# Shaping a minibinder for an HD superfamily phosphohydrolase

The target is a metal-dependent HD superfamily phosphohydrolase from the Bacteroidota/Chlorobiota group.

Target sequence: MRTNILQNVWRETASRYTEETTLVTRLWEEVEREYSSTGRHYHTLAHLVYMVEKVNECHGLLDDPDIITFSIFYHDIVYDPARQDNEERSTEVARDRLTRLNVPADELARCEAQIVATSDHKGNGDPDTNYLLDIDLAILGEAPLLYEDYSRKIREEYAIYTDAEYNEGRTNVLRYFLGLERLFKTDLFYTRYEAQARDNLSSELRVLERIAKTDSES

Its binding site spans several helices and loops, mixing acidic side chains with tyrosines and other hydrophobic groups. A 70-residue minibinder is modelled against it.

Starting binder: MSRLAEAFDELAEIFERRRNEELGEAVRRFRDRGSLEELKEIARENGIAAFIRRDEDGELVAALFLSFKI

Predicted complex (target, then binder):
């Protein structure tokens, strides 16, 4: 049922650029297949549903909602927890597929820049990038039970790392985000999510620091 | 140039494309001089963790990073 929403959003968006319905259907099937692949626990079709629903909270504020929508569908289409270039590889897929949909070159470049920005959540000169990055991070500012569920699923996706390796990396990520002046770049998402996100990240960091202290005392 | 050196060059280029020249240079210094603690410290400042794996002969075969992926 929820993936039916994604297919409808995909079809409506892609059909604005082409009348080739077979191509539109085939590209949707690729998105559905890739986000259903083994090893994904958080970065699934449910993640895309979450982001599309967040677009509804800011739709009137976006310069180009169609390009944001394409960025959502493609930003995690390549996902390998052992690699550091997933976002760049995802832009290569997006470039090829959106060219086949006749997306104009300037809009395509905007999409590619948005996808790459999700690698480190630093903005660029495009205000829509700030909304995409905030949408991608909004899960951090949800209620603690939702945050804990998200965090557990991320651990599962990083199964190739030992607990010691994962905990070190997770600690570094949490400290990096907590060290930023603000997590959310737009006023809308900052007002809604910033305080809860900092509470969630701090609570997880305290748990990790307790684990690290216990391990060093052994 | 060995396949491992090529892998480190590719990794440094990824970080440079993200405008993180400091981390890219740290990867190259690790490739050339082998100081894991320096690489770990710079990675930590960027919210990343660096690790190495060695084969049974003690030769470096991989460096792994956890990224910002949310």
């Amino acid at each position: 049922m929820r993936t039916n929403i994604l297919q409808n959003v995909w079809r409506e968006t892609a059909s604005r650029y082409t009348e080739e319905t077979t191509l539109v259907t085939r590209l949707w099937e690729e998105v559905e297949r890739e986000y259903s692949s083994t090893g994904r626990h958080y970065h699934t079709l449910a993640h895309l549903v979450y982001m599309v629903e967040k677009v509804n909270e800011c739709h009137g504020l976006l310069d180009d909602p169609d390009i944001i929508t394409f960025s959502i569908f493609y930003h995690d289409i390549v996902y390998d927890p052992a690699r550091q270039d997933n976002e760049e590889r995802s832009t290569e897929v997006a470039r090829d597929r959106l060219t086949r949909l006749n997306v104009p070159a300037d809009e395509l470049a905007r999409c590619e820049a948005q996808i790459v920005a999700t690698s480190d959540h630093k903005g660029n000169g495009d205000p829509d990038t700030n909304y995409l990055l905030d949408i991608d991070l909004a899960i951090l500012g949800e209620a603690p039970l939702l945050y804990e569920d998200y965090s557990r699923k991320i651990r599962e996706e990083y199964a190739i790392y030992t607990d010691a390796e994962y905990n070190e990396g997770r600690t570094n990520v949490l400290r990096y985000f907590l060290g930023l002046e603000r997590l959310f770049k737009t006023d809308l998402f900052y007002t809604r999510y910033e305080a809860q996100a900092r509470d969630n990240l701090s609570s997880e960091l305290r748990v990790l620091e307790r684990i690290a202290k216990t391990d060093s005392e052994s | 140039m060995s396949r491992l050196a090529e892998a480190f060059d590719e990794l440094a280029e990824i970080f440079e494309r993200r405008r993180n020249e400091e981390l890219g240079e740290a990867v190259r210094r690790f490739r050339d001089r082998g100081s894991l603690e320096e690489l770990k410290e710079i990675a930590r400042e960027n919210g990343i963790a660096a690790f190495i794996r060695r084969d049974e002969d003690g030769e470096l075969v991989a460096a792994l990073f956890l990224s910002f992926k949310i």

Every structure and every change in binding here comes from computation, not measurement. Each candidate makes substitutions in the baseline, the best binder so far, and is compared with it.

## The loops and strands

What happens with G47->F and L64->W together? The binder's loop glycine grazes target G169, N172, V173 and Y176, while its strand leucine brushes target Y161.

Result: The pair is predicted to impair binding. F47 packs on target D120, Y176 and F177, and W64 only grazes target E165, but the binder shifts and its K40 loses a salt bridge to target E168. The added bulk may not fit the original pose.

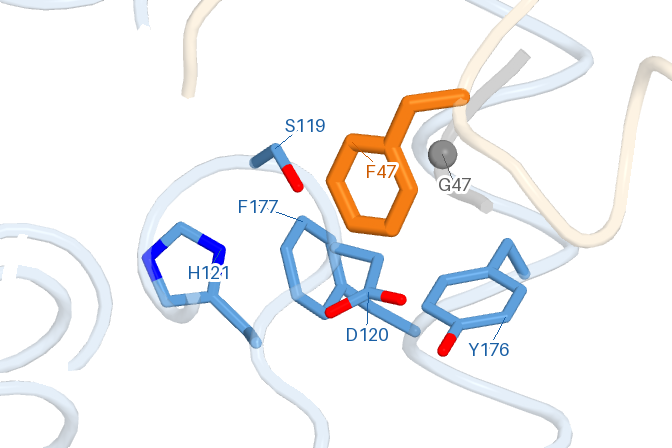
G47->F near target D120, Y176 and F177, with the old binder laid onto the new pose (old side chain gray, new orange, target residues blue). Dashes in these pictures mark polar contacts in a single prediction; the description keeps to bonds found in a majority of the models.

How does F65->S fare, on a strand where the phenylalanine only lightly touches target Q84 and Y161?

Result: Predicted binding is greatly reduced, and no reliable pose emerges. Such light contacts hardly explain this; perhaps the ring supports the binder's own fold.

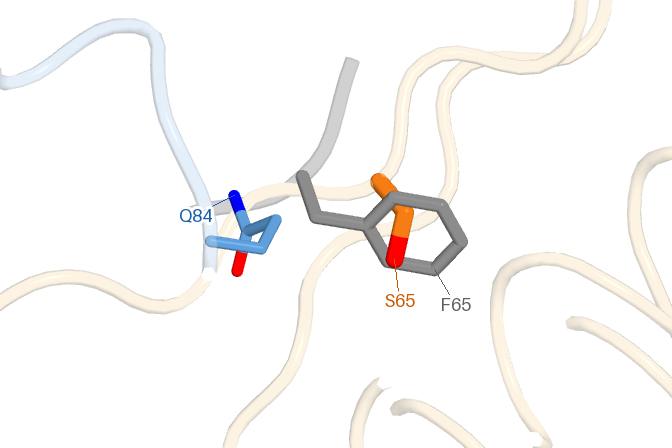
F65->S beside target Q84.

What about L11->Y with G47->A? Binder L11, in the first helix, rests on target Q84, and G47 skims the target between G169 and Y176.

Result: The candidate comes out behind in the prediction. Y11 still meets target Q84, and A47 packs on target V173 and Y176. The contacts offer no clear cause, and neither substitution can be blamed separately.

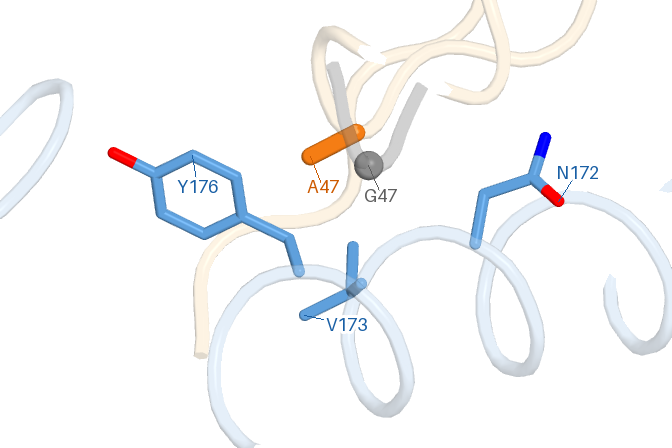
G47->A among target N172, V173 and Y176.

What does F68->A do in the binder's tail, where the ring lies against target D120 and Y176?

Result: The modelled interaction gets stronger, and A68 enters the baseline. Alanine merely brushes target Y158, Y166 and V173, but binder R18 and S67 gain hydrogen bonds to target Q84, and binder I70 reaches target L140. Removing the ring probably lets the tail settle differently.

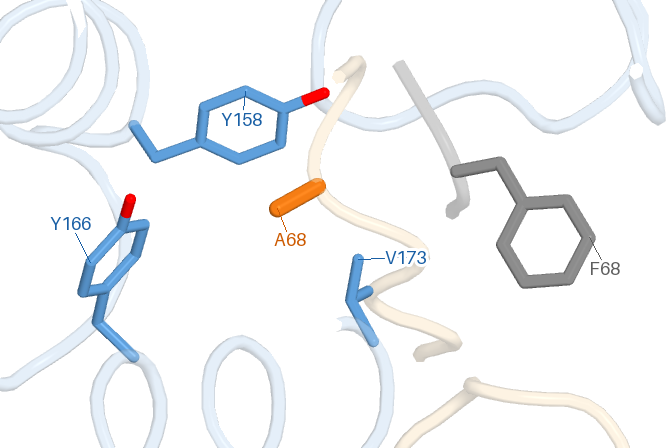
F68->A near target Y158, Y166 and V173, with the old binder laid onto the new pose.

Now consider A49->L, where the first strand's alanine packs on target E168. What follows?

Result: The substitution is expected to reduce affinity sharply, and the binder cannot be placed with confidence. The strand may lie too close to the target helix to admit leucine.

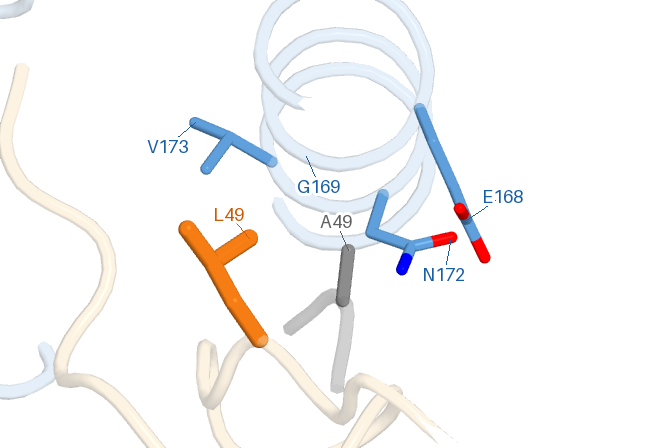
A49->L beside target E168, G169, N172 and V173.

What does K69->L change? This tail lysine packs on target H43 and Y79, forms salt bridges with target D76 and E87, and hydrogen-bonds through its backbone to target Y158.

Result: Predicted binding is reduced. Leucine sits elsewhere, against target Y158, Y166, G169, R170 and V173, with a backbone hydrogen bond to R170. That packing apparently cannot replace a positive charge between two carboxylates.

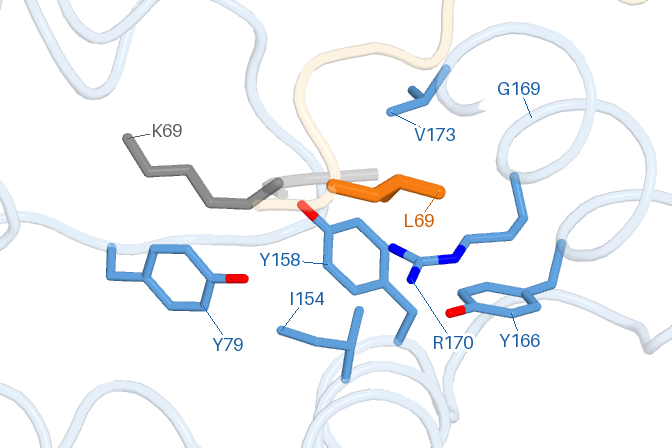
K69->L among target Y79, Y158, Y166, R170 and V173.

## The first helix and the central contacts

How do R17->Y and I48->N work together? The helix arginine packs on and forms a salt bridge with target E88; the loop isoleucine's backbone hydrogen-bonds to target N172.

Result: This candidate falls far behind in the prediction. N48 keeps the backbone bond and Y17 packs on target E88 and V116, but binder R19 loses its salt bridge to target D120. Removing a charge or a hydrophobic side chain could each contribute.

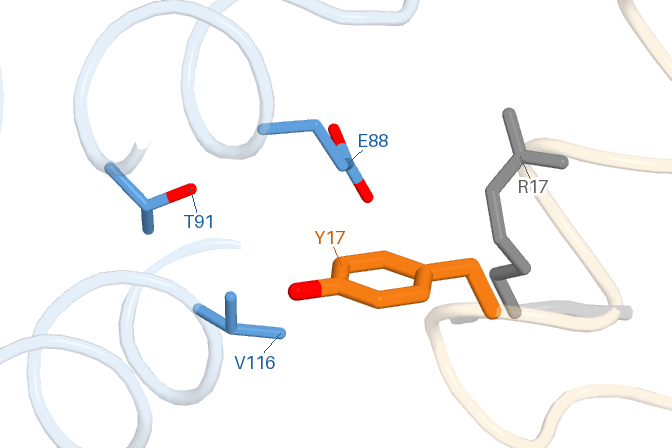
R17->Y near target E88, T91 and V116.

What of G47->D with A49->H, two small binder residues that respectively graze the target around N172 and rest on target E168?

Result: The modelled interaction gets much weaker, with no trustworthy pose. Crowding is plausible, since every enlargement tried at either position belongs to a candidate that trails its baseline.

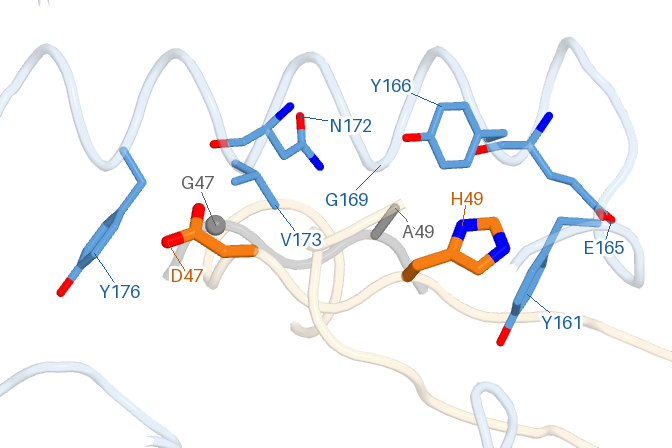
G47->D and A49->H laid onto the earlier pose, near target E165, G169, N172 and Y176.

Does it matter which ring faces target Q84? F15->H replaces a first-helix phenylalanine that packs there.

Result: The change is predicted to impair binding severely. Histidine makes no lasting target contact, and binder R17 lets go of target E88 as binder R18 pairs with it. The larger, nonpolar ring may help position this helix.

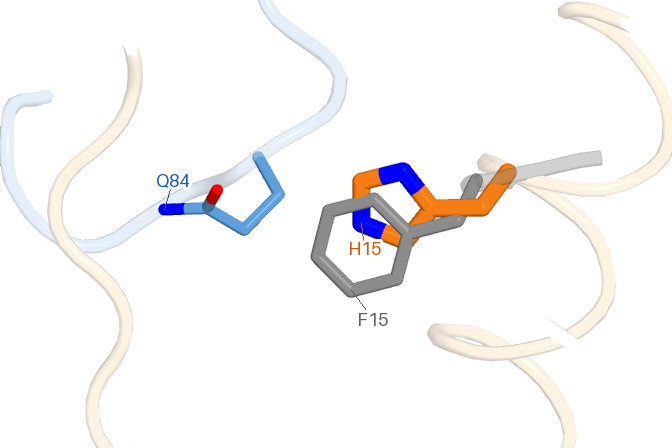
F15->H beside target Q84.

What comes of R19->G plus F51->I? The loop arginine forms a salt bridge with target D120, packs on target K122 and hydrogen-bonds to the backbone of K122 and G123. The strand phenylalanine covers target E165 and E168.

Result: Together they are expected to reduce affinity. G19 has no stable contact, and I51 packs on target Y161 and E165. Either the missing polar bonds or the smaller packing surface could be responsible.

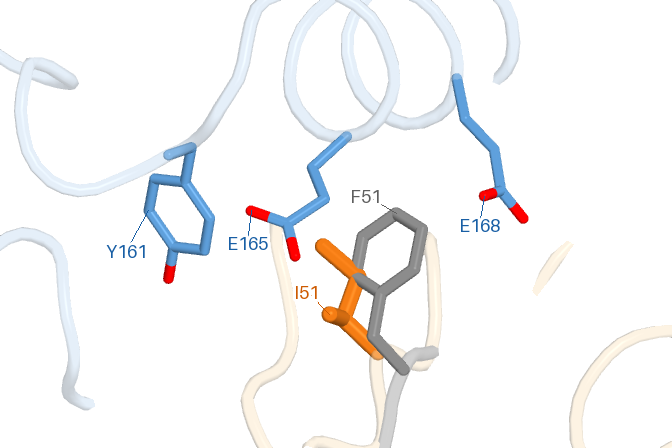
F51->I near target Y161, E165 and E168.

And F51->K alone, putting a positive charge where the ring lies on target E165 and E168?

Result: The modelled interaction gets weaker. Lysine packs on E165 and forms a salt bridge with it, but no longer covers E168, and several first-helix contacts disappear. A broad ring seems to suit these glutamates' carbon chains better than one exposed ion pair does.

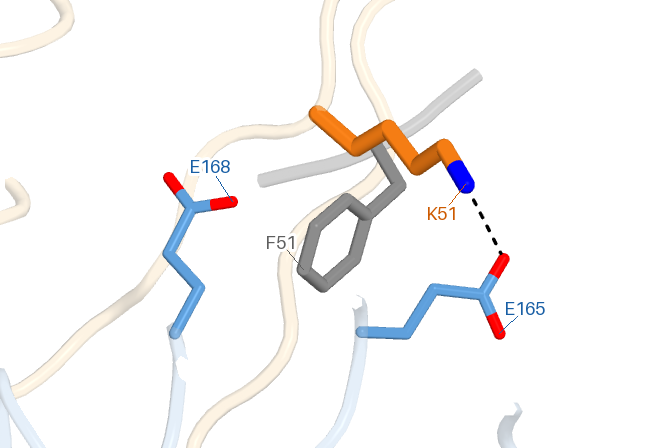
F51->K beside target E165 and E168.

Where do R19->Q and L66->E lead? Binder R19 holds target D120, K122 and G123, while L66, on the second strand, nestles against target Y158, Y161, Y166 and G169.

Result: Predicted binding drops steeply, and the pose moves. Q19 makes no persistent contact, and E66 retains only target Y158. A carboxylate probably suits this aromatic patch poorly, though the missing arginine may also matter.

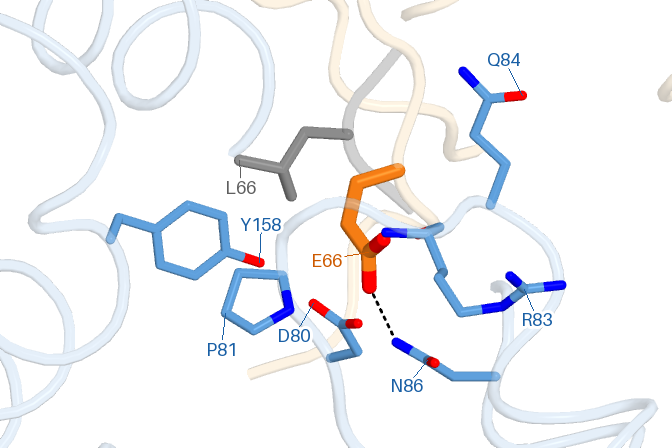
L66->E near target P81, R83, Q84 and Y158, with the old binder laid onto the new pose.

How does R19->K compare, keeping the charge that faces target D120 and the K122–G123 backbone?

Result: Lysine comes out behind in the prediction. Like glycine and glutamine, it finds no stable partner. Arginine's reach and multiple hydrogen-bond donors appear to matter beyond charge alone.

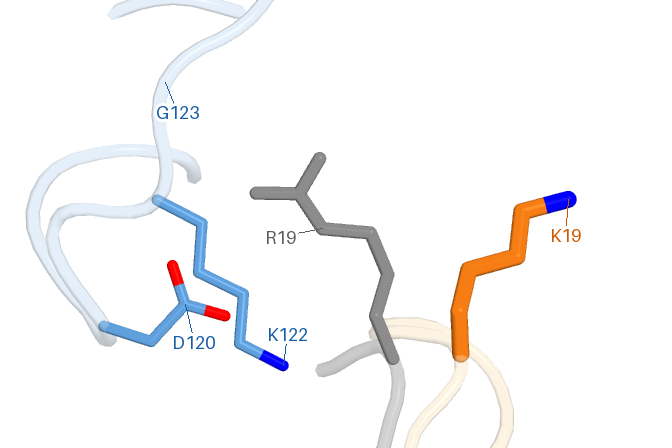
R19->K near target D120, K122 and G123.

## The tyrosine patch and the periphery

What happens when R44->A accompanies A68->I? The third-helix arginine packs on target N172, and the tail alanine lightly touches target Y158, Y166 and V173.

Result: The pair is predicted to improve binding, and both join the baseline. A44 only grazes target N172, while I68 packs on target Y158, Y166, G169 and R170, and the backbone of binder S67 bonds to Y158. Isoleucine plausibly fills a hollow that the original phenylalanine did not occupy, though its share cannot be separated from that of A44.

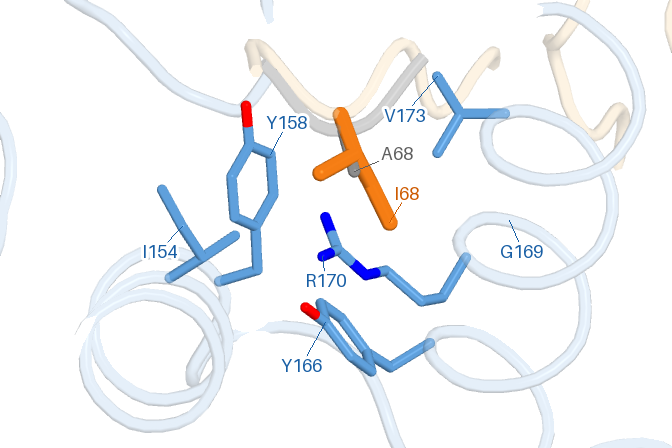
A68->I among target Y158, Y166, G169, R170 and V173.

What about A5->E and L64->H, at helix and strand positions with no sustained target contact in this baseline?

Result: They are expected to enhance affinity, and both are carried forward. Neither new residue holds the target, although binder R17 gains packing on target D85, and binder R18 on target S119 and D120. Any effect seems indirect, and the contacts leave it unexplained.

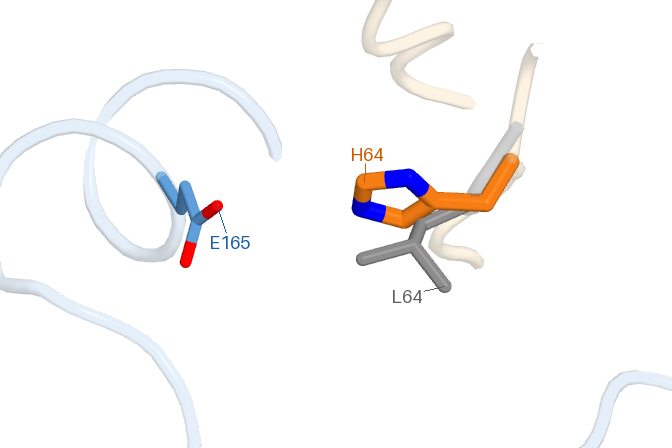
L64->H near target E165.

What does V61->S do, at a second-strand position that makes no regular contact with the target?

Result: Predicted binding is essentially unchanged, so the baseline keeps valine. Serine also stays clear of the target, which probably explains the tolerance.

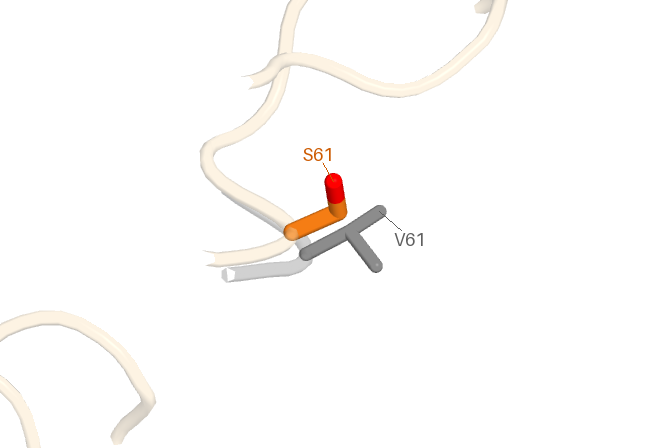
V61->S, with no target residue close enough to draw.

## What this target wants

The best design carries A5->E, R44->A, L64->H and F68->I. It comes out far ahead of the starting binder in the prediction, with a confidently modelled interface.

Final binder: MSRLEEAFDELAEIFERRRNEELGEAVRRFRDRGSLEELKEIAAENGIAAFIRRDEDGELVAAHFLSIKI

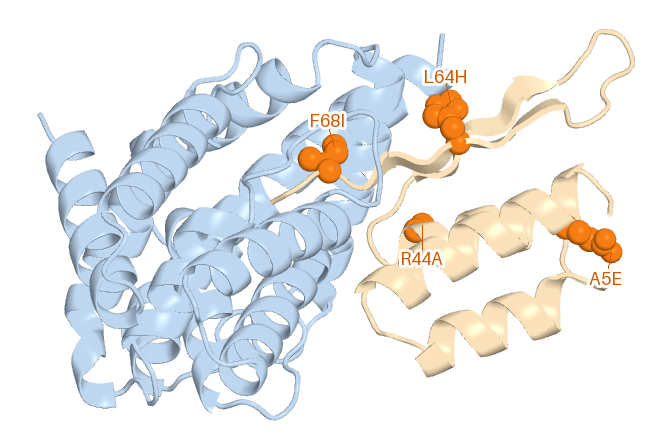
The whole final complex, with the target pale blue, the binder pale orange and side chains that differ from the start as orange spheres.

The predictions favor a tail that combines charge with hydrophobic packing. Binder K69 supplies a positive charge to target D76 and E87, while binder L66 and I68 place aliphatic side chains against the patch of target Y158, Y161 and Y166. Binder I70, never varied, packs on target L140, V173 and F177.

Along the target helix bearing E165 and E168, they favor a ring at binder 51 and small residues at 47 and 49, alongside the salt bridge from binder K40. Near target D85, E88, V116 and D120, the design retains arginines at 17 to 19, with the clearest evidence at 19, although that residue ends up packing on V116. Phenylalanine is preferred at binder 15 and 65, possibly for structural support.

The changes to avoid, by these predictions, are added bulk at 47 or 49, a return to phenylalanine at 68, loss of the charge at 69, polar replacements at 15 or 65, and probably an acid at 66.